# Designing a minibinder for a DUF3088 family protein

The target is a DUF3088 family protein with this sequence: MSDAVRADLFLLKPGFGDPAFPDDVFFDRYSALLEGVLVAFPKLASAIQVHHVDFERPRREVIRLAGENCQTLPRLVLPPGLGSHHATDEFEGRRSVAGATSIVAVLVELYDIPPPHP

The starting binder is: MKKFKDLSEEKRKEVMELAKALVIDEDEIDSLNLSPEKKEEKKKAYNEAMKKLDKKGYADTESGASALRSFALSLGLSSEEIDNIISEVKNNL

This is the structural model for those sequences.
């Protein structure tokens, strides 16, 4: 029975525009890396809920769990009471971290996947 | 549009400090020919700069170059001027 709070992983939907680079459409390579990790290690799905988020701010689902000052994606929000020195952001009892490298480090530490090759 | 020289001294310093921290993305730092201690220093500076820009509403992705560009555009700098700043900082690493 999986009534335990899962971690929440926020990834950018591909096919977004960015005002800093007008006339272009993108995918986020950092979010794509984490999609690949999820494919490689399907066991993560029982512990991590994935959210696909639009580029535009405000990112309301992210704000609700990580706070309005922590909207950089990709972002992992850990369950209450779970922490890592890689996850230094905190909002309403939950730790979070942005960035593919740091998120992978948390997954290695807390969710028992192999480390990335150097 | 403004040139970098037209910014206040305070804003010029802020842009340069952010550029130094962000022009090498975090996932590329480990590939640099630096000691482990220097790599950790760069990662720390990168994360601090990204948190600062996220709070200001500019760090939309993990890309440091994109976050820097969004911030510099908000100050009125042209894309050409921002490209020059990024190139200058990269050449001095």
């Amino acid at each position: 029975m999986s009534d335990a709070v899962r971690a929440d992983l926020f990834l950018l939907k591909p096919g977004f525009g960015d005002p800093a680079f007008p006339d272009d459409v993108f995918f986020d390579r950092y979010s794509a890396l984490l999609e690949g990790v999820l494919v490689a290690f399907p066991k993560l799905a029982s512990a991590i809920q994935v959210h696909h988020v639009d580029f535009e701010r405000p990112r309301r689902e992210v704000i609700r769990l990580a706070g309005e000052n922590c909207q950089t994606l990709p972002r992992l929000v850990l369950p209450p009471g779970l922490g890592s020195h890689h996850a230094t952001d905190e909002f309403e009892g939950r730790r979070s971290v942005a960035g593919a490298t740091s998120i992978v480090a948390v997954l290695v530490e807390l969710y028992d996947i192999p480390p990335p090759h150097p | 549009m403004k040139k970098f020289k037209d910014l206040s001294e305070e804003k010029r310093k802020e842009v340069m400090e952010l550029a130094k921290a962000l022009v090498i993305d975090e996932d590329e730092i480990d590939s640099l020919n630096l000691s482990p201690e220097k790599k950790e220093e760069k990662k720390k500076a990168y994360n601090e700069a990204m948190k600062k820009l996220d709070k200001k509403g500019y760090a939309d992705t993990e890309s440091g170059a994109s976050a820097l560009r969004s911030f510099a555009l908000s100050l009125g700098l042209s894309s050409e001027e921002i490209d020059n700043i990024i190139s200058e900082v990269k050449n001095n690493l």

All structures and binding outcomes here are computed predictions, and none has been measured.

## 1. K51→E

Problem: How does the binder respond to K51→E, a charge reversal in helix 3?

Solution: Predicted binding is sharply reduced, so the starting design remains the incumbent, or best so far. K51 forms a salt bridge with target D89, whereas the variant has no reliable pose. Glutamate probably repels that aspartate.

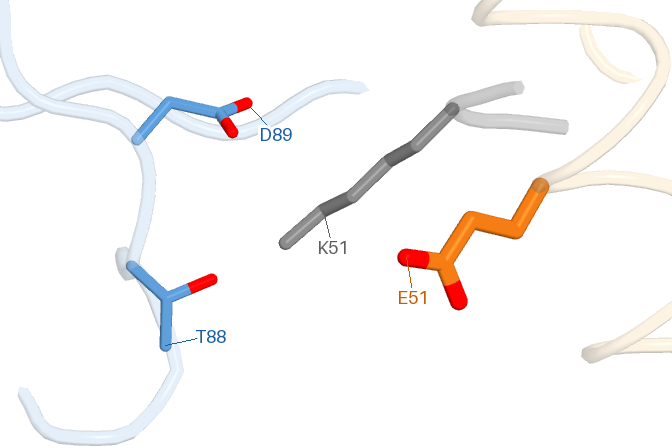
K51→E is shown with target T88 and D89, with the old side chain gray, the new one orange and target residues blue. The close-ups each come from a single predicted structure, whose polar contacts are dashed; a bond that most other predictions lack is treated as absent in the text.

## 2. T61→H

Problem: What follows from T61→H, in the binder loop between helices 3 and 4?

Solution: The mutation is predicted to be very harmful. Threonine rests against target L12, but with histidine the binder cannot be placed confidently. The ring may be too large for this spot.

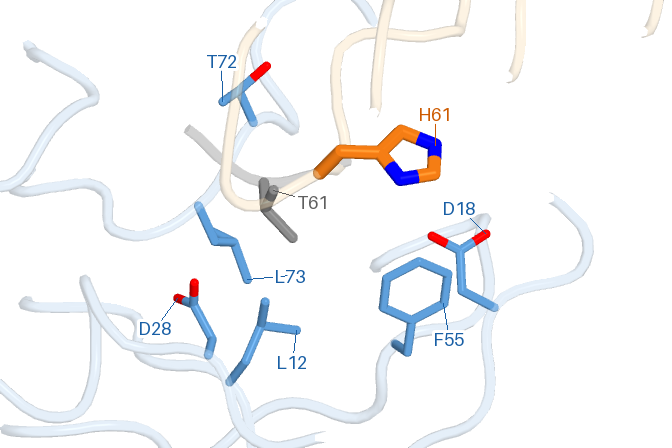
T61→H is overlaid on the earlier pose, with target L12, D28 and F55.

## 3. E28→V

Problem: E28→V makes a position in binder helix 2 hydrophobic. What is the effect?

Solution: The variant is far inferior by the score, and its pose is uncertain. E28 has no consistent target contact, so the contacts do not explain the loss.

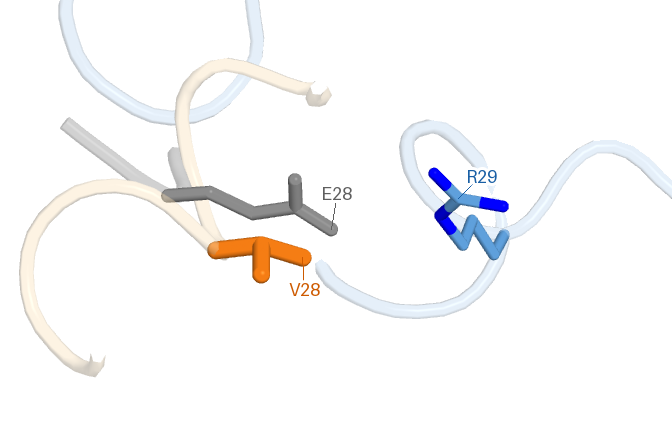
E28→V is shown with target R29.

## 4. G57→D

Problem: How does G57→D, which adds an acidic side chain to the binder loop, compare?

Solution: Predicted binding is reduced. Glycine only grazes target R57, while aspartate packs against it and forms a salt bridge. Glycine's backbone freedom may be worth more than that pairing.

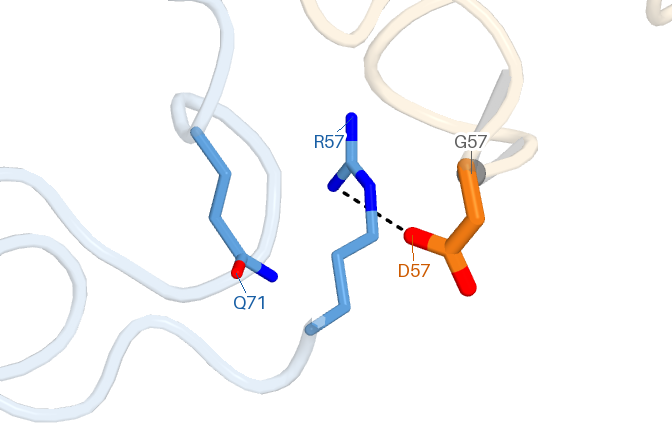
G57→D appears with target R57 and Q71.

## 5. E62→D

Problem: What happens when E62→D shortens an acidic side chain in the same loop?

Solution: The mutation is predicted to be helpful, and this variant becomes the incumbent. Both residues pack against target Y30 and G99 and hydrogen-bond to the target backbone at L73 and A100. Elsewhere, binder Y58 gains a backbone hydrogen bond to target R57, so the shorter side chain may let the loop settle better.

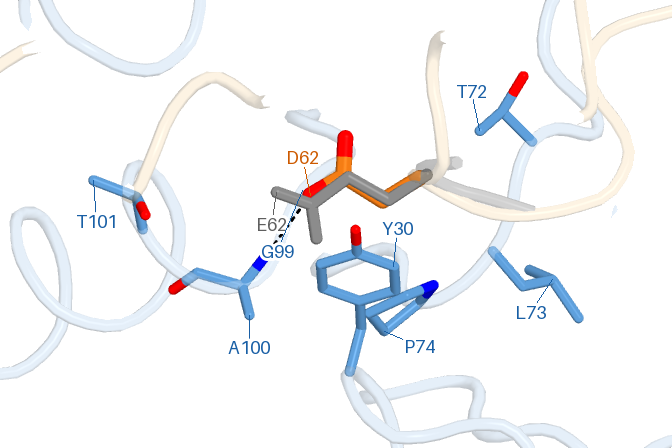
E62→D is shown among target Y30, L73, G99 and A100.

## 6. D60→N

Problem: D60→N removes a charge from the binder loop with little change in shape. How does it fare?

Solution: It is superior by the score and joins D62 in the incumbent. The salt bridge to target R57 becomes a hydrogen bond, while packing on target F55 and backbone bonds to target R59 and L73 persist. Binder Y58 and D62 lose their bonds to target R57 and A100, respectively. These contacts do not readily explain the gain, though a neutral amide may be easier to bury beside an aromatic ring.

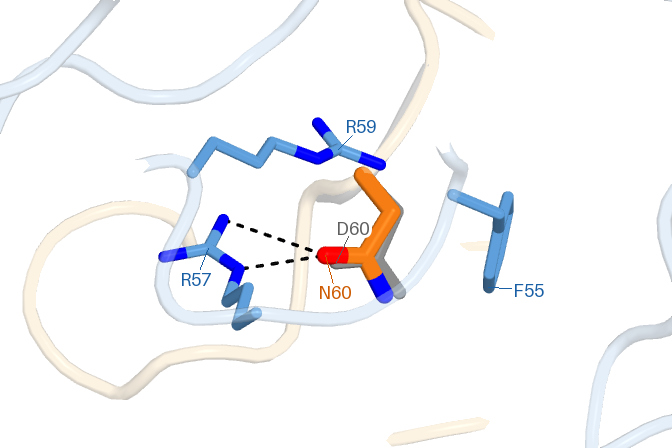
D60→N appears with target F55, R57 and R59.

## 7. N60→L

Problem: What does N60→L, a hydrophobic replacement at that position, do?

Solution: It is predicted to be severely damaging. Leucine packs against target F55, R57 and R59 and keeps the backbone bonds, but its side chain cannot hydrogen-bond to R57. That arginine also loses its salt bridge with binder D54 and its bond to binder A59. Gains elsewhere, including binder S63 against target Y30, apparently cannot offset the weakened polar network.

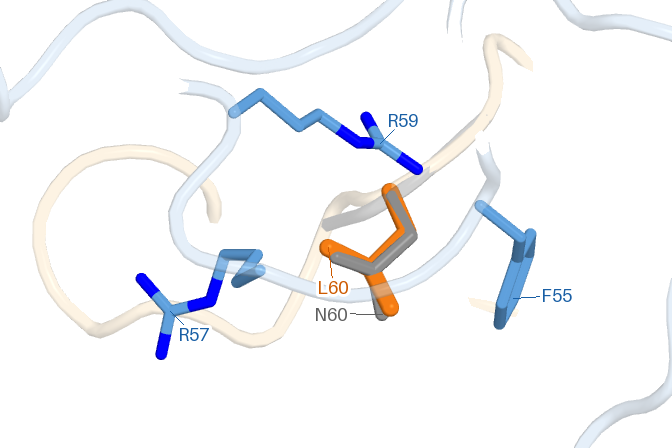
N60→L is drawn with target F55, R57 and R59.

## 8. N60→V

Problem: How does the binder take the smaller hydrophobic residue of N60→V?

Solution: Predicted binding is greatly reduced, and no dependable pose emerges. Like leucine, valine cannot replace asparagine's hydrogen bond to target R57, and its branching near the backbone may also strain the loop.

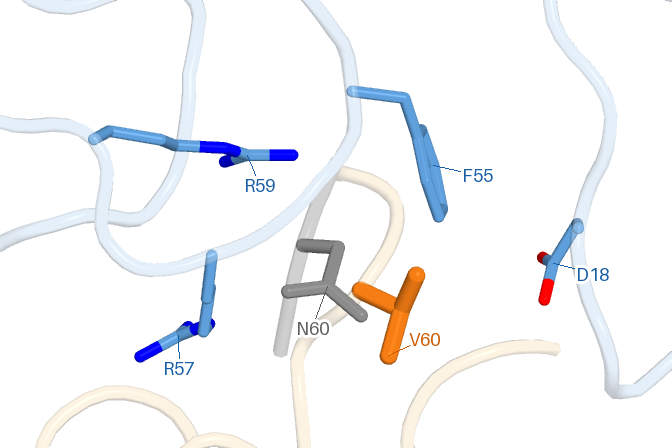
N60→V is overlaid on the earlier pose, with target F55, R57 and R59.

## 9. G57→Q

Problem: G57→Q gives the binder loop a long, neutral, polar side chain. What results?

Solution: By the score, the variant is much inferior. Glutamine packs against target R57, but binder D54 loses its salt bridge and backbone bond to that arginine, along with its packing on target Q71. The added side chain seems to disturb a more valuable neighbor.

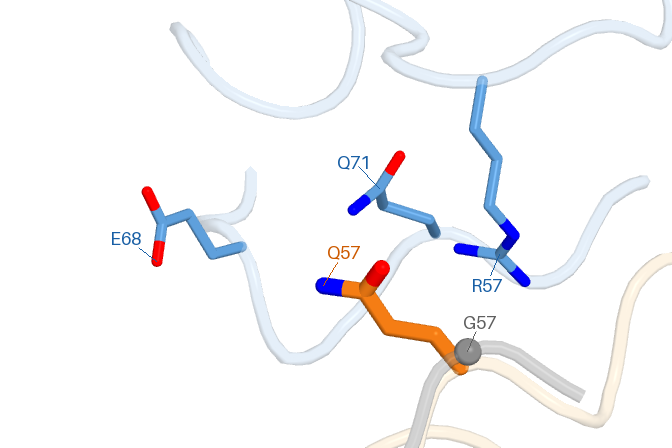
G57→Q appears with target R57, E68 and Q71.

## 10. A59→E

Problem: What is the effect of A59→E, which adds length and negative charge to the binder loop?

Solution: It is predicted to be highly harmful. Alanine's backbone hydrogen-bonds to target R57 and T72, whereas the variant finds no convincing placement. Such a close backbone approach may leave little room for glutamate.

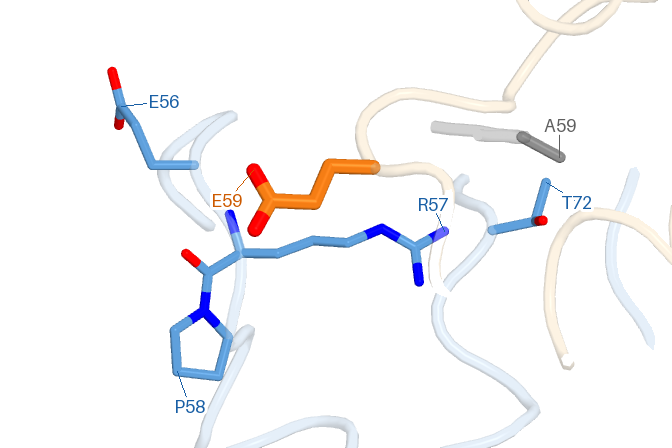
A59→E is overlaid on the earlier pose, with target E56, R57, P58 and T72.

## 11. D62→F

Problem: D62→F trades an acid in the binder loop for an aromatic ring. What happens?

Solution: Predicted binding is improved, and the incumbent now carries N60 and F62. Phenylalanine keeps the packing on target Y30 and G99 and the backbone bond to target L73, and also reaches target T72 and A98. The ring probably covers this patch more fully. In addition, binder Y58 regains its bond to target R57, binder N60 packs against target R59, and binder S66 hydrogen-bonds to target D18.

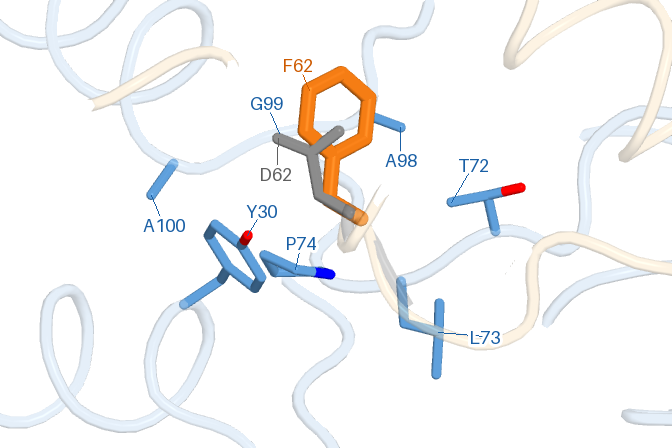
D62→F is shown among target Y30, T72, L73, A98 and G99.

## 12. D54→A

Problem: How does D54→A, which trims a side chain in binder helix 3, compare?

Solution: The mutation is predicted to be damaging. Aspartate forms salt bridges with target R57 and R75, packs along target C70, Q71 and T72, and hydrogen-bonds to Q71 and T72. Alanine makes no lasting contact and the binder adopts a different pose, suggesting that D54 is an anchor.

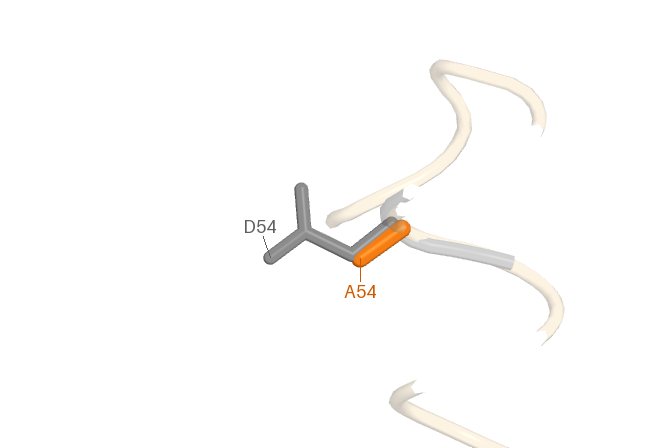
D54→A is shown with the earlier binder laid onto the variant's pose and no target residue near enough to draw.

## 13. G57→W

Problem: What follows when G57→W puts a large aromatic group in the binder loop?

Solution: Predicted binding is strongly reduced. Tryptophan lies against target R57 and P58, but binder D54 and Y58 lose their backbone bonds to R57, and binder N60 stops packing on target R59. The bulk plausibly displaces the loop.

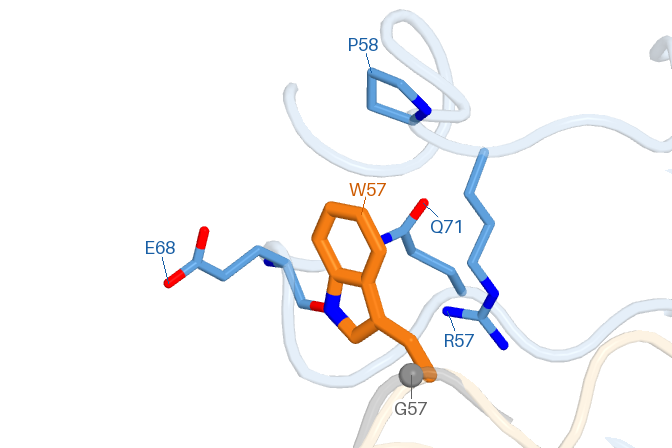
G57→W appears with target R57, P58, E68 and Q71.

## 14. F62→H

Problem: F62→H gives the binder loop a smaller, more polar ring. How does it fare?

Solution: The mutation is predicted to be tolerated, with no clear gain, so F62 stays. Histidine touches the same target residues, Y30, T72, A98 and G99, and keeps the backbone bond to target L73, although binder N60 loses its packing on target R59. Ring shape may matter more here than hydrophobicity.

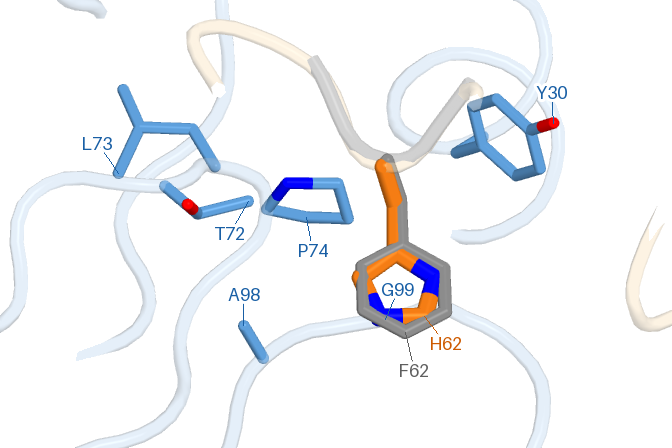
F62→H is drawn among target Y30, T72, L73, A98 and G99.

## 15. K55→L

Problem: What happens when K55→L removes a positive charge from binder helix 3?

Solution: This variant is inferior by the score. Both side chains rest against target N69, but binder Y58 loses its backbone bond to target R57. Flexible, charged lysine may suit this polar neighbor better.

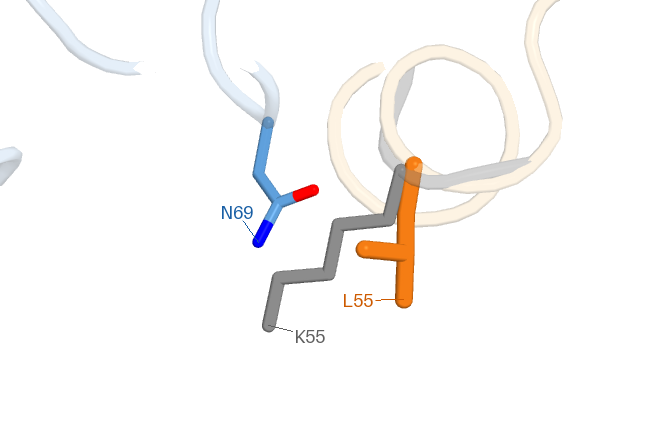
K55→L is shown with target N69.

## 16. S63→H

Problem: How does the binder respond to S63→H, which enlarges a polar loop residue?

Solution: Predicted binding is essentially unchanged, and the incumbent keeps S63. Either residue packs against target Y30. Binder S66 exchanges its hydrogen bond to target D18 for packing on target F21, perhaps an even trade.

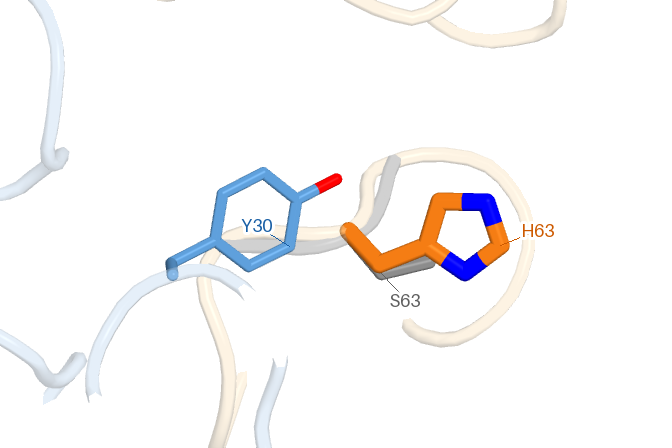
S63→H appears with target Y30.

## 17. G57→D

Problem: What does G57→D do in a binder loop that now carries N60 and F62?

Solution: It is again predicted to be harmful. Aspartate forms its salt bridge with target R57, but binder Y58 loses its bond to that arginine and binder N60 its packing on target R59. As with glutamine and tryptophan, the new contact seems to cost the loop its fit.

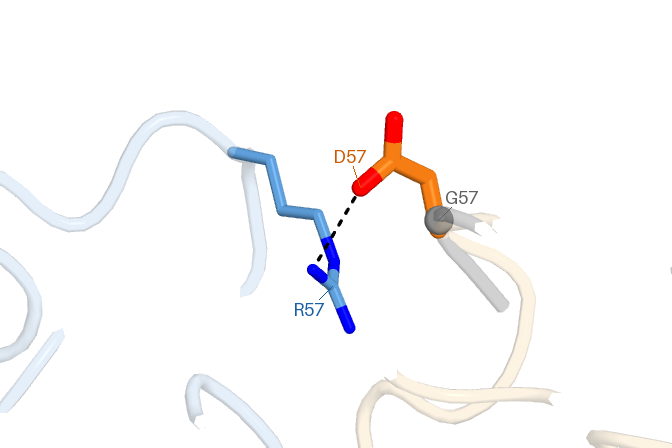
G57→D is drawn with target R57.

## The final design and what the target favors

The best design is variant 11, which differs from the start by D60→N and E62→F. It is far superior to the start by the score, and its interface is predicted with confidence.

Its sequence is: MKKFKDLSEEKRKEVMELAKALVIDEDEIDSLNLSPEKKEEKKKAYNEAMKKLDKKGYANTFSGASALRSFALSLGLSSEEIDNIISEVKNNL

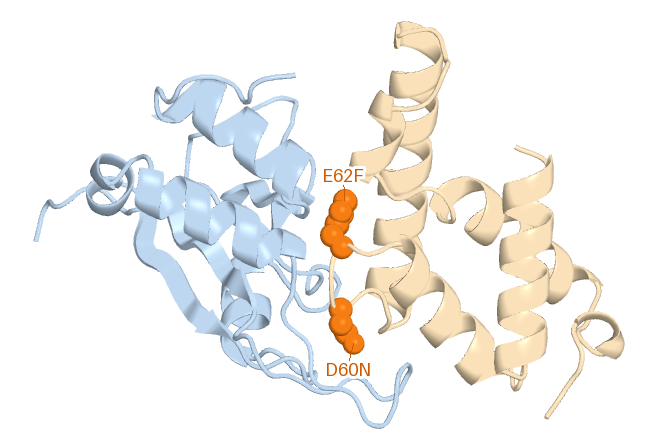
The final complex shows the target in pale blue and the binder in pale orange, with the side chains changed by D60→N and E62→F as orange spheres.

The predictions favor a binder anchored by charged residues in helix 3: aspartate at 54 for target R57 and R75, lysine at 51 for target D89, and lysine at 55 beside target N69. The following loop offers backbone hydrogen bonds to target R57, R59, T72 and L73. Among the residues tried, it does best with glycine at 57, alanine at 59, neutral but polar asparagine at 60 and threonine at 61. Position 62 favors a ring, phenylalanine or histidine, against target Y30, T72, A98 and G99, while 63 accepts serine or histidine.

Binder D25 and D27 also pair with target R29, and binder R69 and L73 pack against target A20, though these positions are untested.

The predictions disfavor reversing the charge at binder position 51, trimming 54 to alanine, adding a side chain at 57, and placing glutamate at 59 or histidine at 61. They also disfavor the hydrophobic replacements tried at 28, 55 and 60. An added contact is expected to help only if the polar network around target R57 survives it.